# Nanobody replacements at the β-sheet face of ribosomal protein bS6

The nanobody covers a β-sheet face and adjoining loops of its target, the small ribosomal subunit protein bS6 from Fusobacteriia. Methionines and other nonpolar side chains lie across this surface, with glutamates, lysines and an arginine around them. All structures and outcomes here are predictions, and none has been tested experimentally.

Target sequence: MTNYEIMFILSTQLTEEEKKANVEKVESILTQAGATEVKTEIMGDRKLAYPIKKKENGYYVLTKFSMDGTQLTEVEKKLNISEYLMKYMIVKL

Starting nanobody: QLQLVESGGGLVQAGGSMRLSCAASRNVDSLYIGWHRQAPGKQRELVAKIIGTDIYYADSVKGRFTISRDNTKNTVYLQMNSLKVEDTAVYYCAAIDFPSFKYYWGQGTQVTVSS

Numbering is sequential along each chain and follows no antibody scheme. Each trial replaces binder residues in the parent sequence, meaning the best design so far, and is compared with it.

## Asp54→Asn

Binder Asp54, in CDR2, forms a salt bridge with target Lys64 and touches Leu62, but lies near the target's like-charged Glu5 and Glu41. Modeling suggests that with Asn the binder retains about the same affinity, and the parent sequence stays.

Asn54 keeps the leucine contact and hydrogen-bonds to target Glu41. Relief from repulsion may offset the lost salt bridge.

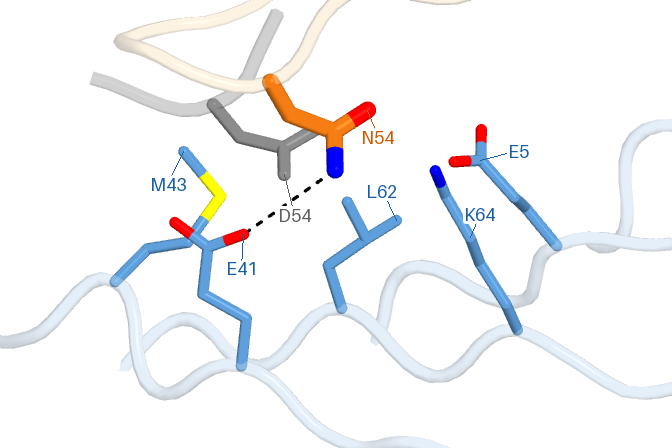
Asp54→Asn, with the old side chain gray, the new one orange, and target Glu5, Glu41, Leu62 and Lys64 blue. Each close-up shows one of several predicted models, with close polar atoms joined by dashes; some don't hold up in repeat predictions, and the text doesn't count them.

## Phe101→His

Binder Phe101, in CDR3, rests against target Ile9, Lys87, Tyr88 and Met89. The His variant is predicted to be strongly affinity-lowering and is dropped.

It cannot be placed reliably on the target. A smaller, more polar ring probably suits this largely nonpolar patch poorly.

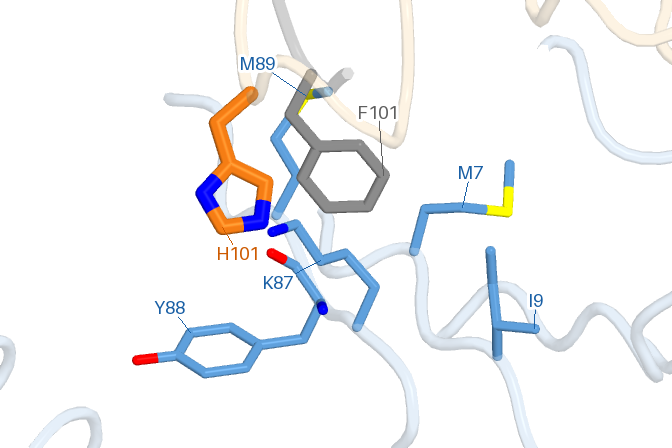
Phe101→His beside target Met7, Ile9, Lys87, Tyr88 and Met89.

## Ile96→Val/Pro99→Thr

In CDR3, binder Ile96 touches target Met89. Binder Pro99 lies against target Leu48, Ala49, Tyr50 and Ile52, with a backbone hydrogen bond to Lys87. Relative to the parent sequence, the pair makes a much poorer predicted binder and is not kept.

No dependable binding arrangement emerges. Reduced nonpolar contact or altered loop shape could be responsible, but the two effects are not separated.

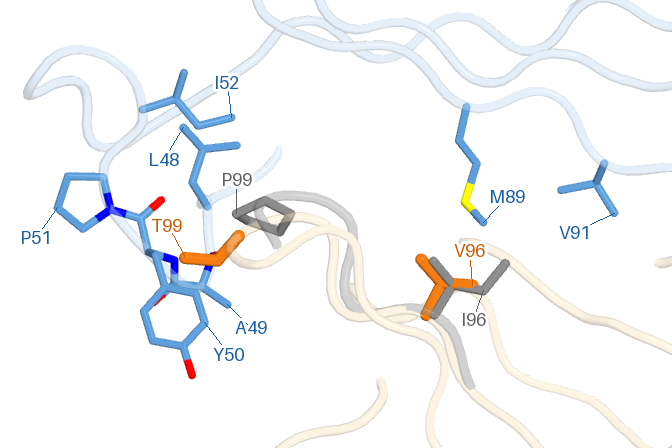
Ile96→Val/Pro99→Thr laid onto the earlier design's pose, near target Leu48, Tyr50 and Met89.

## Phe98→Leu/Tyr103→Arg

In CDR3, binder Phe98 contacts target Met7 and Tyr60, and binder Tyr103 contacts target Met89. With both replacements in place, the binder is predicted to outperform the parent sequence by a wide margin, and both are carried forward.

Leu98 still touches target Tyr60, Arg103 has no consistent partner, and binder Tyr32 now reaches target Met89. Removing two rings may let the binder settle differently against the sheet, though neither replacement can be credited alone.

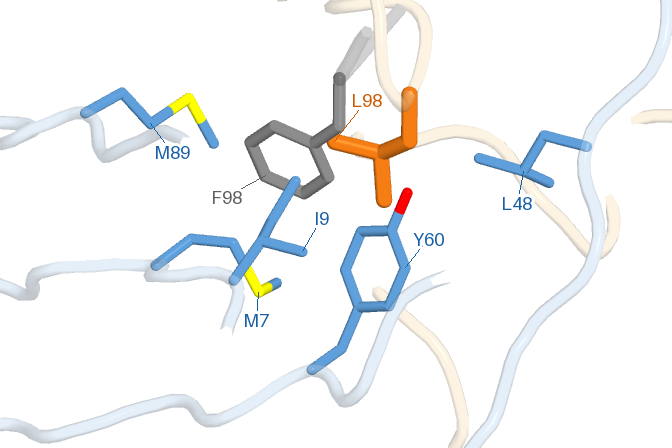
Phe98→Leu among target Met7, Ile9, Leu48, Tyr60 and Met89.

## Phe101→Met

Binder Phe101 now touches target Met7 as well as Ile9, Lys87, Tyr88 and Met89. Met appears to impair predicted binding severely, so Phe stays.

Met101 loses target Met7 and Ile9, and new contacts from binder Ile51, Leu98 and Ser100 do not compensate. A flexible chain probably fills this site less well than a broad, flat ring.

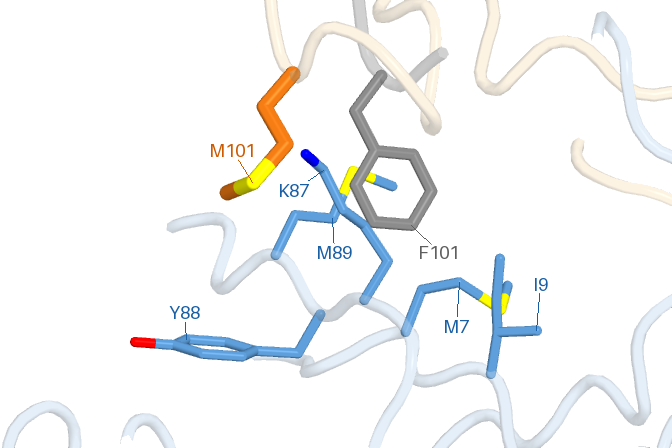
Phe101→Met with target Met7, Ile9, Lys87, Tyr88 and Met89.

## Ile51→Val

Binder Ile51, in CDR2, leans on target Met43. With Val, the modeled association seems to improve, and the variant becomes the parent sequence.

Although smaller, Val51 touches both target Met43 and Met7. Losing one carbon may allow a closer fit against the methionines.

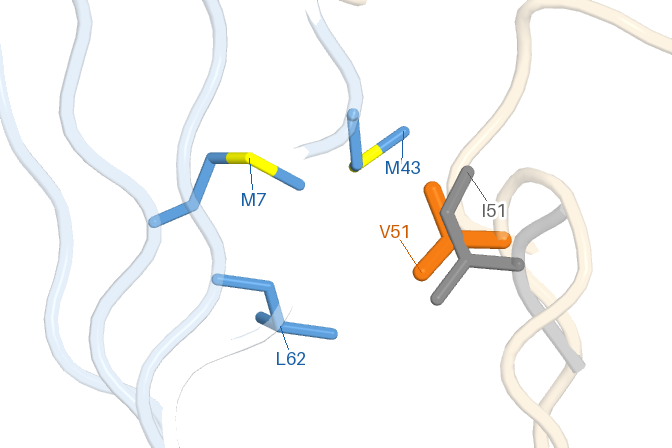
Ile51→Val near target Met7, Met43 and Leu62.

## Pro99→Tyr/Phe101→Met

Binder Pro99 contacts target Leu48, Tyr50 and Glu56 and bonds through its backbone to Lys87, while binder Phe101 occupies its nonpolar patch. Modeling suggests that the binder loses affinity with these replacements, and neither is kept.

Tyr99 hydrogen-bonds to target Lys54 and Glu56, but Met101 misses target Tyr88, and binder Ser100 loses its backbone bond to target Lys87. Met101 is the likelier cause, given its earlier result alone.

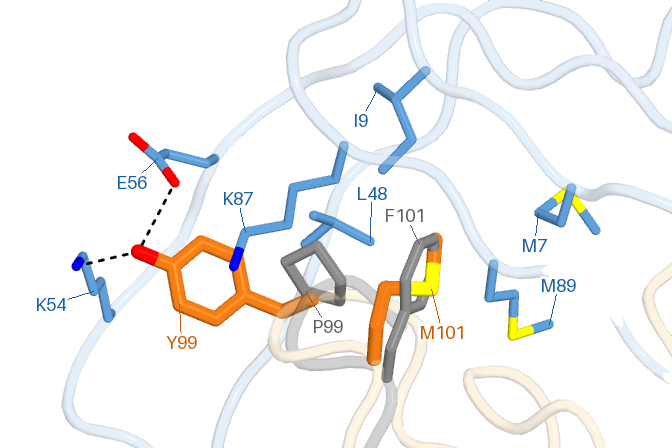
Pro99→Tyr/Phe101→Met with target Met7, Ile9, Lys54, Glu56 and Lys87.

## Tyr32→Trp/Phe101→Tyr

Binder Tyr32, in CDR1, hydrogen-bonds to target Glu5 and touches Met89 and Val91. Binder Phe101 also meets target Met89, along with the rest of its patch. The double variant is computed to be strongly affinity-lowering and is discarded.

Its position on the target is uncertain. Both rings gain bulk, so either could crowd the interface.

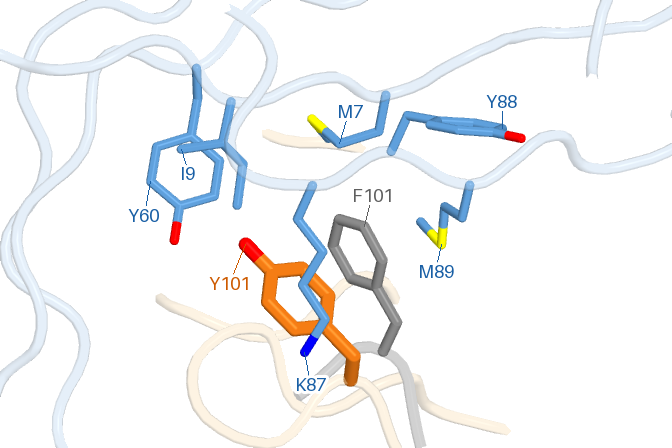
Phe101→Tyr, with the variant laid onto the earlier design's pose, beside target Met7, Ile9, Tyr60 and Met89.

## Tyr32→Arg/Lys49→Phe

Target Glu5 takes a hydrogen bond from binder Tyr32 and a salt bridge from binder Lys49, a CDR2 residue that also lies near target Lys64. Replacing both gives a far poorer predicted binder than the parent sequence, which stands.

The model finds no trustworthy placement. Losing both original partners of the glutamate is a plausible cause, even though Arg supplies a positive charge.

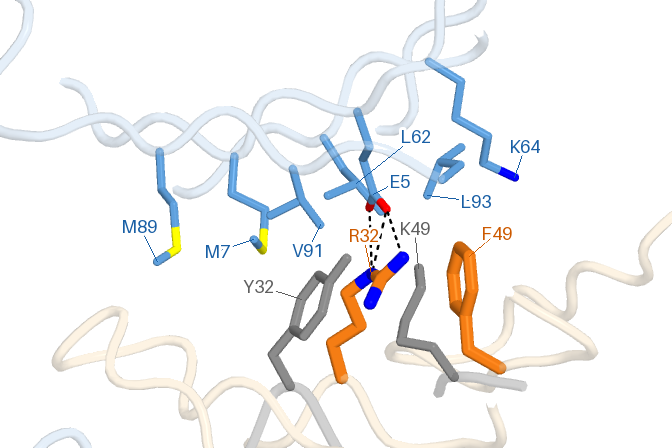
Tyr32→Arg/Lys49→Phe near target Glu5, Lys64, Met89 and Val91.

## Tyr56→Val

Binder Tyr56, in CDR2, lies against Leu93 at the target's C-terminus. With Val in place, the binder is expected to underperform the parent sequence, so Tyr is retained.

Val56 touches the same leucine, so the contacts alone do not explain the loss. The ring may simply cover more of it.

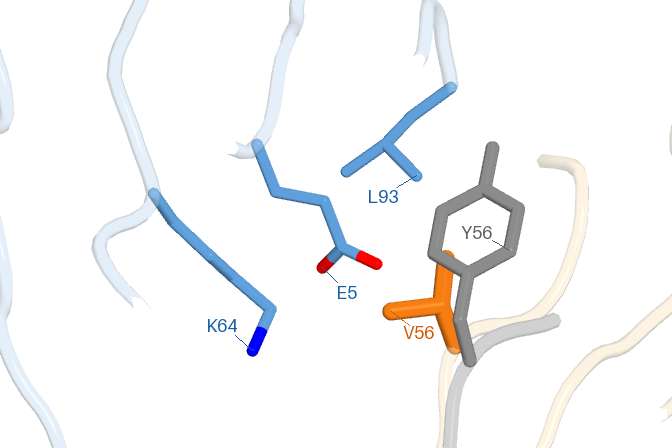
Tyr56→Val with target Glu5, Lys64 and Leu93.

## Ser30→Trp

Binder Ser30, in CDR1, only grazes target Arg46 and Leu48. Trp appears to have little effect on predicted binding and is not adopted.

Trp30 spreads over target Met43, Arg46 and Tyr60. Why this added contact brings no benefit is unclear, though accommodating the large ring may carry its own cost.

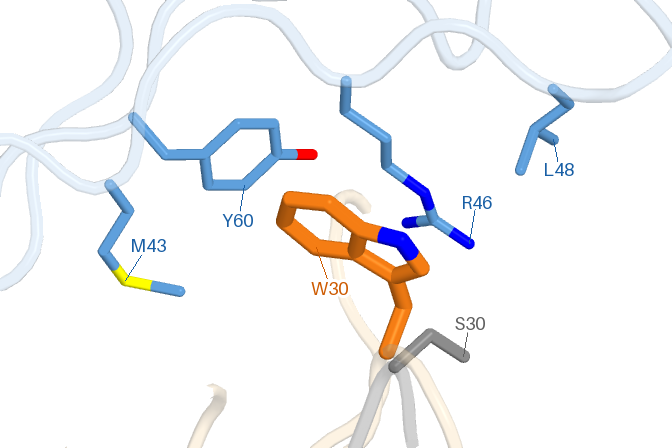
Ser30→Trp beside target Met43, Arg46, Leu48 and Tyr60.

## Tyr32→Ile

Binder Tyr32 spans target Glu5, Met89 and Val91. With Ile, the modeled association seems to deteriorate sharply, and the parent sequence is unchanged.

No reliable complex is predicted. Ile is nonpolar but lacks tyrosine's ring, reach and hydroxyl, any of which may matter here.

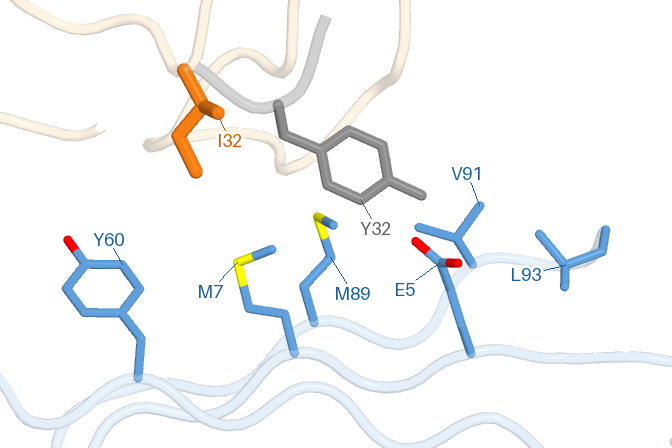
Tyr32→Ile near target Glu5, Met7, Met89 and Val91.

## Ser100→Leu/Phe101→Leu

In CDR3, binder Ser100 touches target Tyr50 and makes a backbone hydrogen bond to Lys87, next to binder Phe101 in its patch. Modeling suggests a large loss of affinity with two leucines, and the pair is dropped.

Leu100 bonds through its backbone to target Tyr50 instead, and Leu101 keeps only target Lys87 and Met89. Binder Leu46 and Tyr56 leave target Leu93, while binder Asp29 gains a salt bridge to target Arg46. The missing ring is a likely contributor, though it is not isolated here.

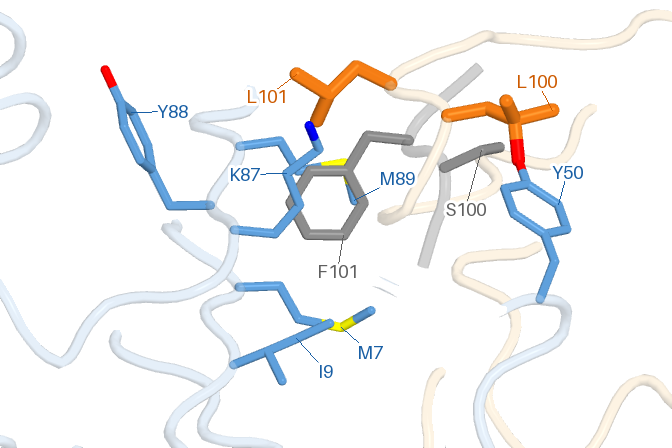
Ser100→Leu/Phe101→Leu with target Met7, Ile9, Tyr50, Lys87 and Met89.

## Pro99→Gly

Binder Pro99 sits against target Leu48, Tyr50 and Glu56, its backbone bonded to Lys87. Relative to the parent sequence, Gly makes a better predicted binder and is carried forward.

Gly99 trades those contacts for a backbone-to-backbone hydrogen bond with target Ala49. Binder Leu98 shifts its packing from target Tyr60 to Arg46 while gaining a backbone bond to that tyrosine, and binder Val51 loses target Met7. Unlike proline, glycine has an amide hydrogen and great backbone freedom, which probably help the two loops pair.

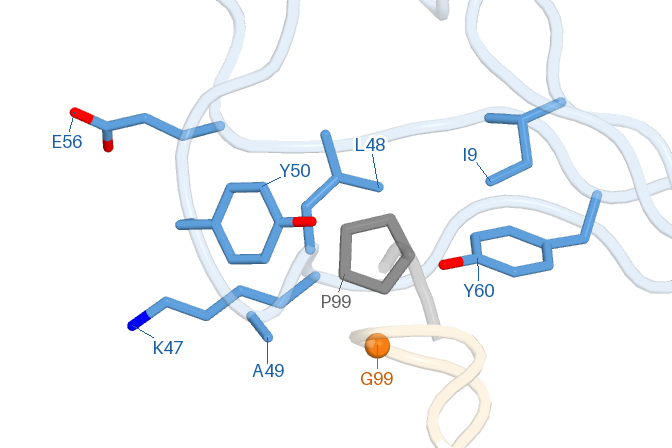
Pro99→Gly beside target Leu48, Ala49, Tyr50, Glu56 and Tyr60.

## Ile96→Met

Binder Ile96 rests on target Met89. With Met in place, the binder is predicted to fall short of the parent sequence, so Ile stays.

Met96 keeps that contact, but binder Gly99 loses its bond to target Ala49, and binder Leu98 moves from target Arg46 to Met7 and Tyr60. The longer, unbranched side chain may disturb the shape of CDR3.

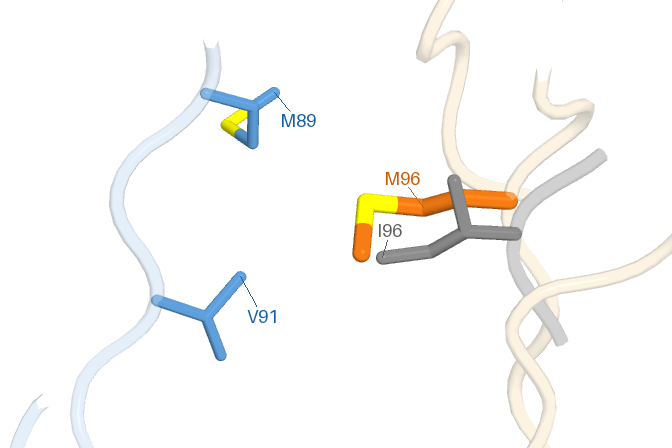
Ile96→Met next to target Met89 and Val91.

## Tyr32→Val

Binder Tyr32 still bonds to target Glu5 and covers Met89 and Val91. Val appears to impair computed binding greatly and is rejected.

As with Ile, the binder's placement is unresolved, suggesting that a branched aliphatic side chain cannot do tyrosine's combined polar and nonpolar work.

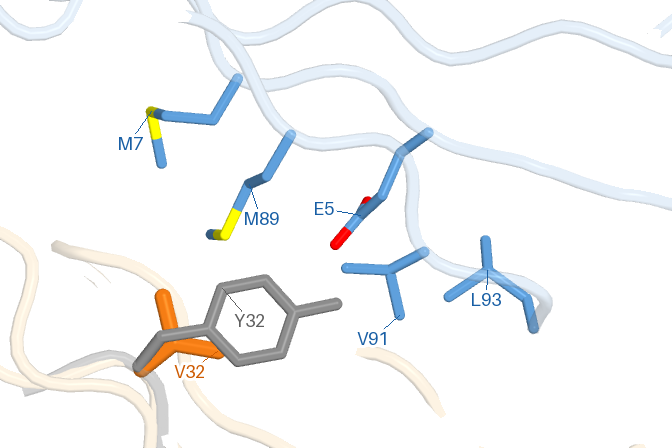
Tyr32→Val laid onto the earlier design's pose, with target Glu5, Met89 and Val91.

## Phe101→Tyr

Binder Phe101 now contacts target Met7, Ile9, Tyr60, Lys87, Tyr88 and Met89. With Tyr, the predicted association seems to deteriorate steeply, and Phe is kept.

Tyr101 hydrogen-bonds to the backbone of target Tyr88 but touches only that residue and Lys87. The backbone bonds of binder Leu98 and Gly99 also disappear. The hydroxyl probably draws the ring out of the nonpolar patch toward a polar partner.

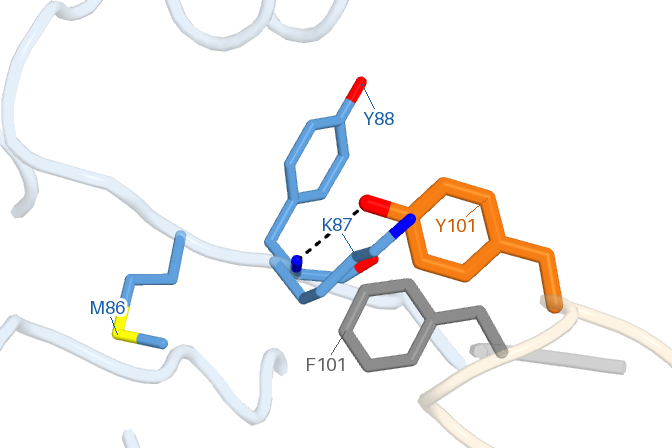
Phe101→Tyr, with the old binder laid onto the new pose, near target Met86, Lys87 and Tyr88.

## Leu98→Val

Binder Leu98 lies along target Arg46, with a backbone hydrogen bond to Tyr60. Modeling suggests that the binder loses affinity with Val, so Leu remains.

Val98 keeps the bond but touches target Met7 and Tyr60 instead of Arg46, and binder Val51 loses target Met43. The shorter, β-branched side chain may seat the binder less well.

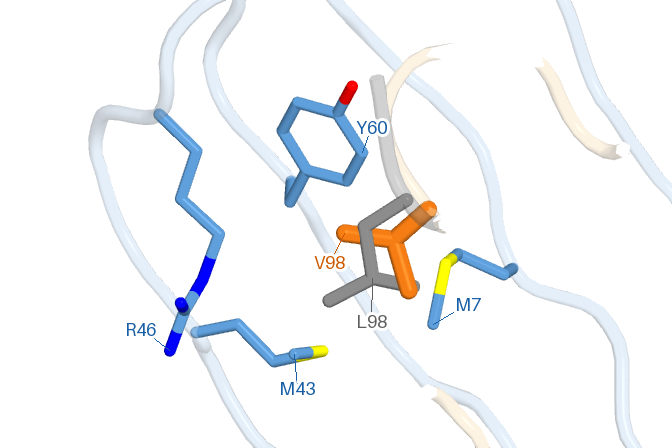
Leu98→Val among target Met7, Met43, Arg46 and Tyr60.

## Ile51→Val/Phe98→Leu/Pro99→Gly/Tyr103→Arg

The best design overall carries these four replacements. It is predicted to bind far better than the starting nanobody, and its interface is modeled with confidence.

Final sequence: QLQLVESGGGLVQAGGSMRLSCAASRNVDSLYIGWHRQAPGKQRELVAKIVGTDIYYADSVKGRFTISRDNTKNTVYLQMNSLKVEDTAVYYCAAIDLGSFKRYWGQGTQVTVSS

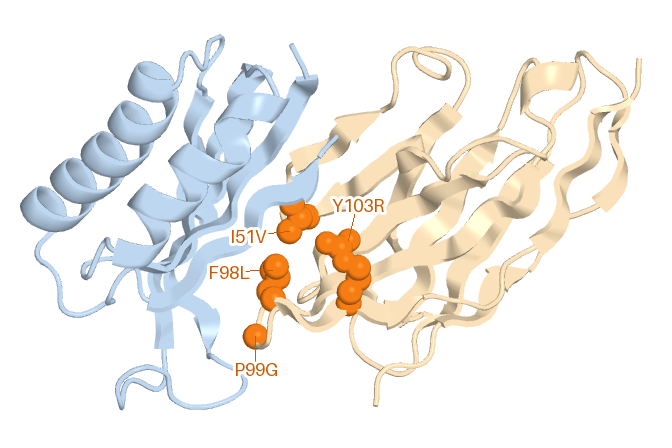
The final complex, with the target pale blue, the binder pale orange, and side chains that differ from the start as orange spheres.

## What bS6 wants from a binder

The predictions favor two aromatic anchors on the binder. Phe101 covers the patch around target Met7, Ile9 and Met89, where His, Met and even Tyr each cost a great deal. Binder Tyr32 combines a hydrogen bond to target Glu5 with nonpolar contact, and neither Ile nor Val substitutes for it.

In the binder's CDR3, the models favor Ile96 over Met, Leu98 over Val, and a flexible Gly99 that can pair with the backbone of target Ala49. Binder Arg103 is supported only together with Leu98. In CDR2, they favor compact Val51 against target Met43 and aromatic Tyr56 against target Leu93. The salt bridge from binder Lys49 to target Glu5 seems worth keeping, although it is never tested alone, while binder position 54 accepts Asp or Asn.

The main thing to avoid is trading an anchor for contacts elsewhere. Added contact alone, as with Trp at binder position 30, need not improve predicted binding, and the favored single replacements both make a side chain smaller.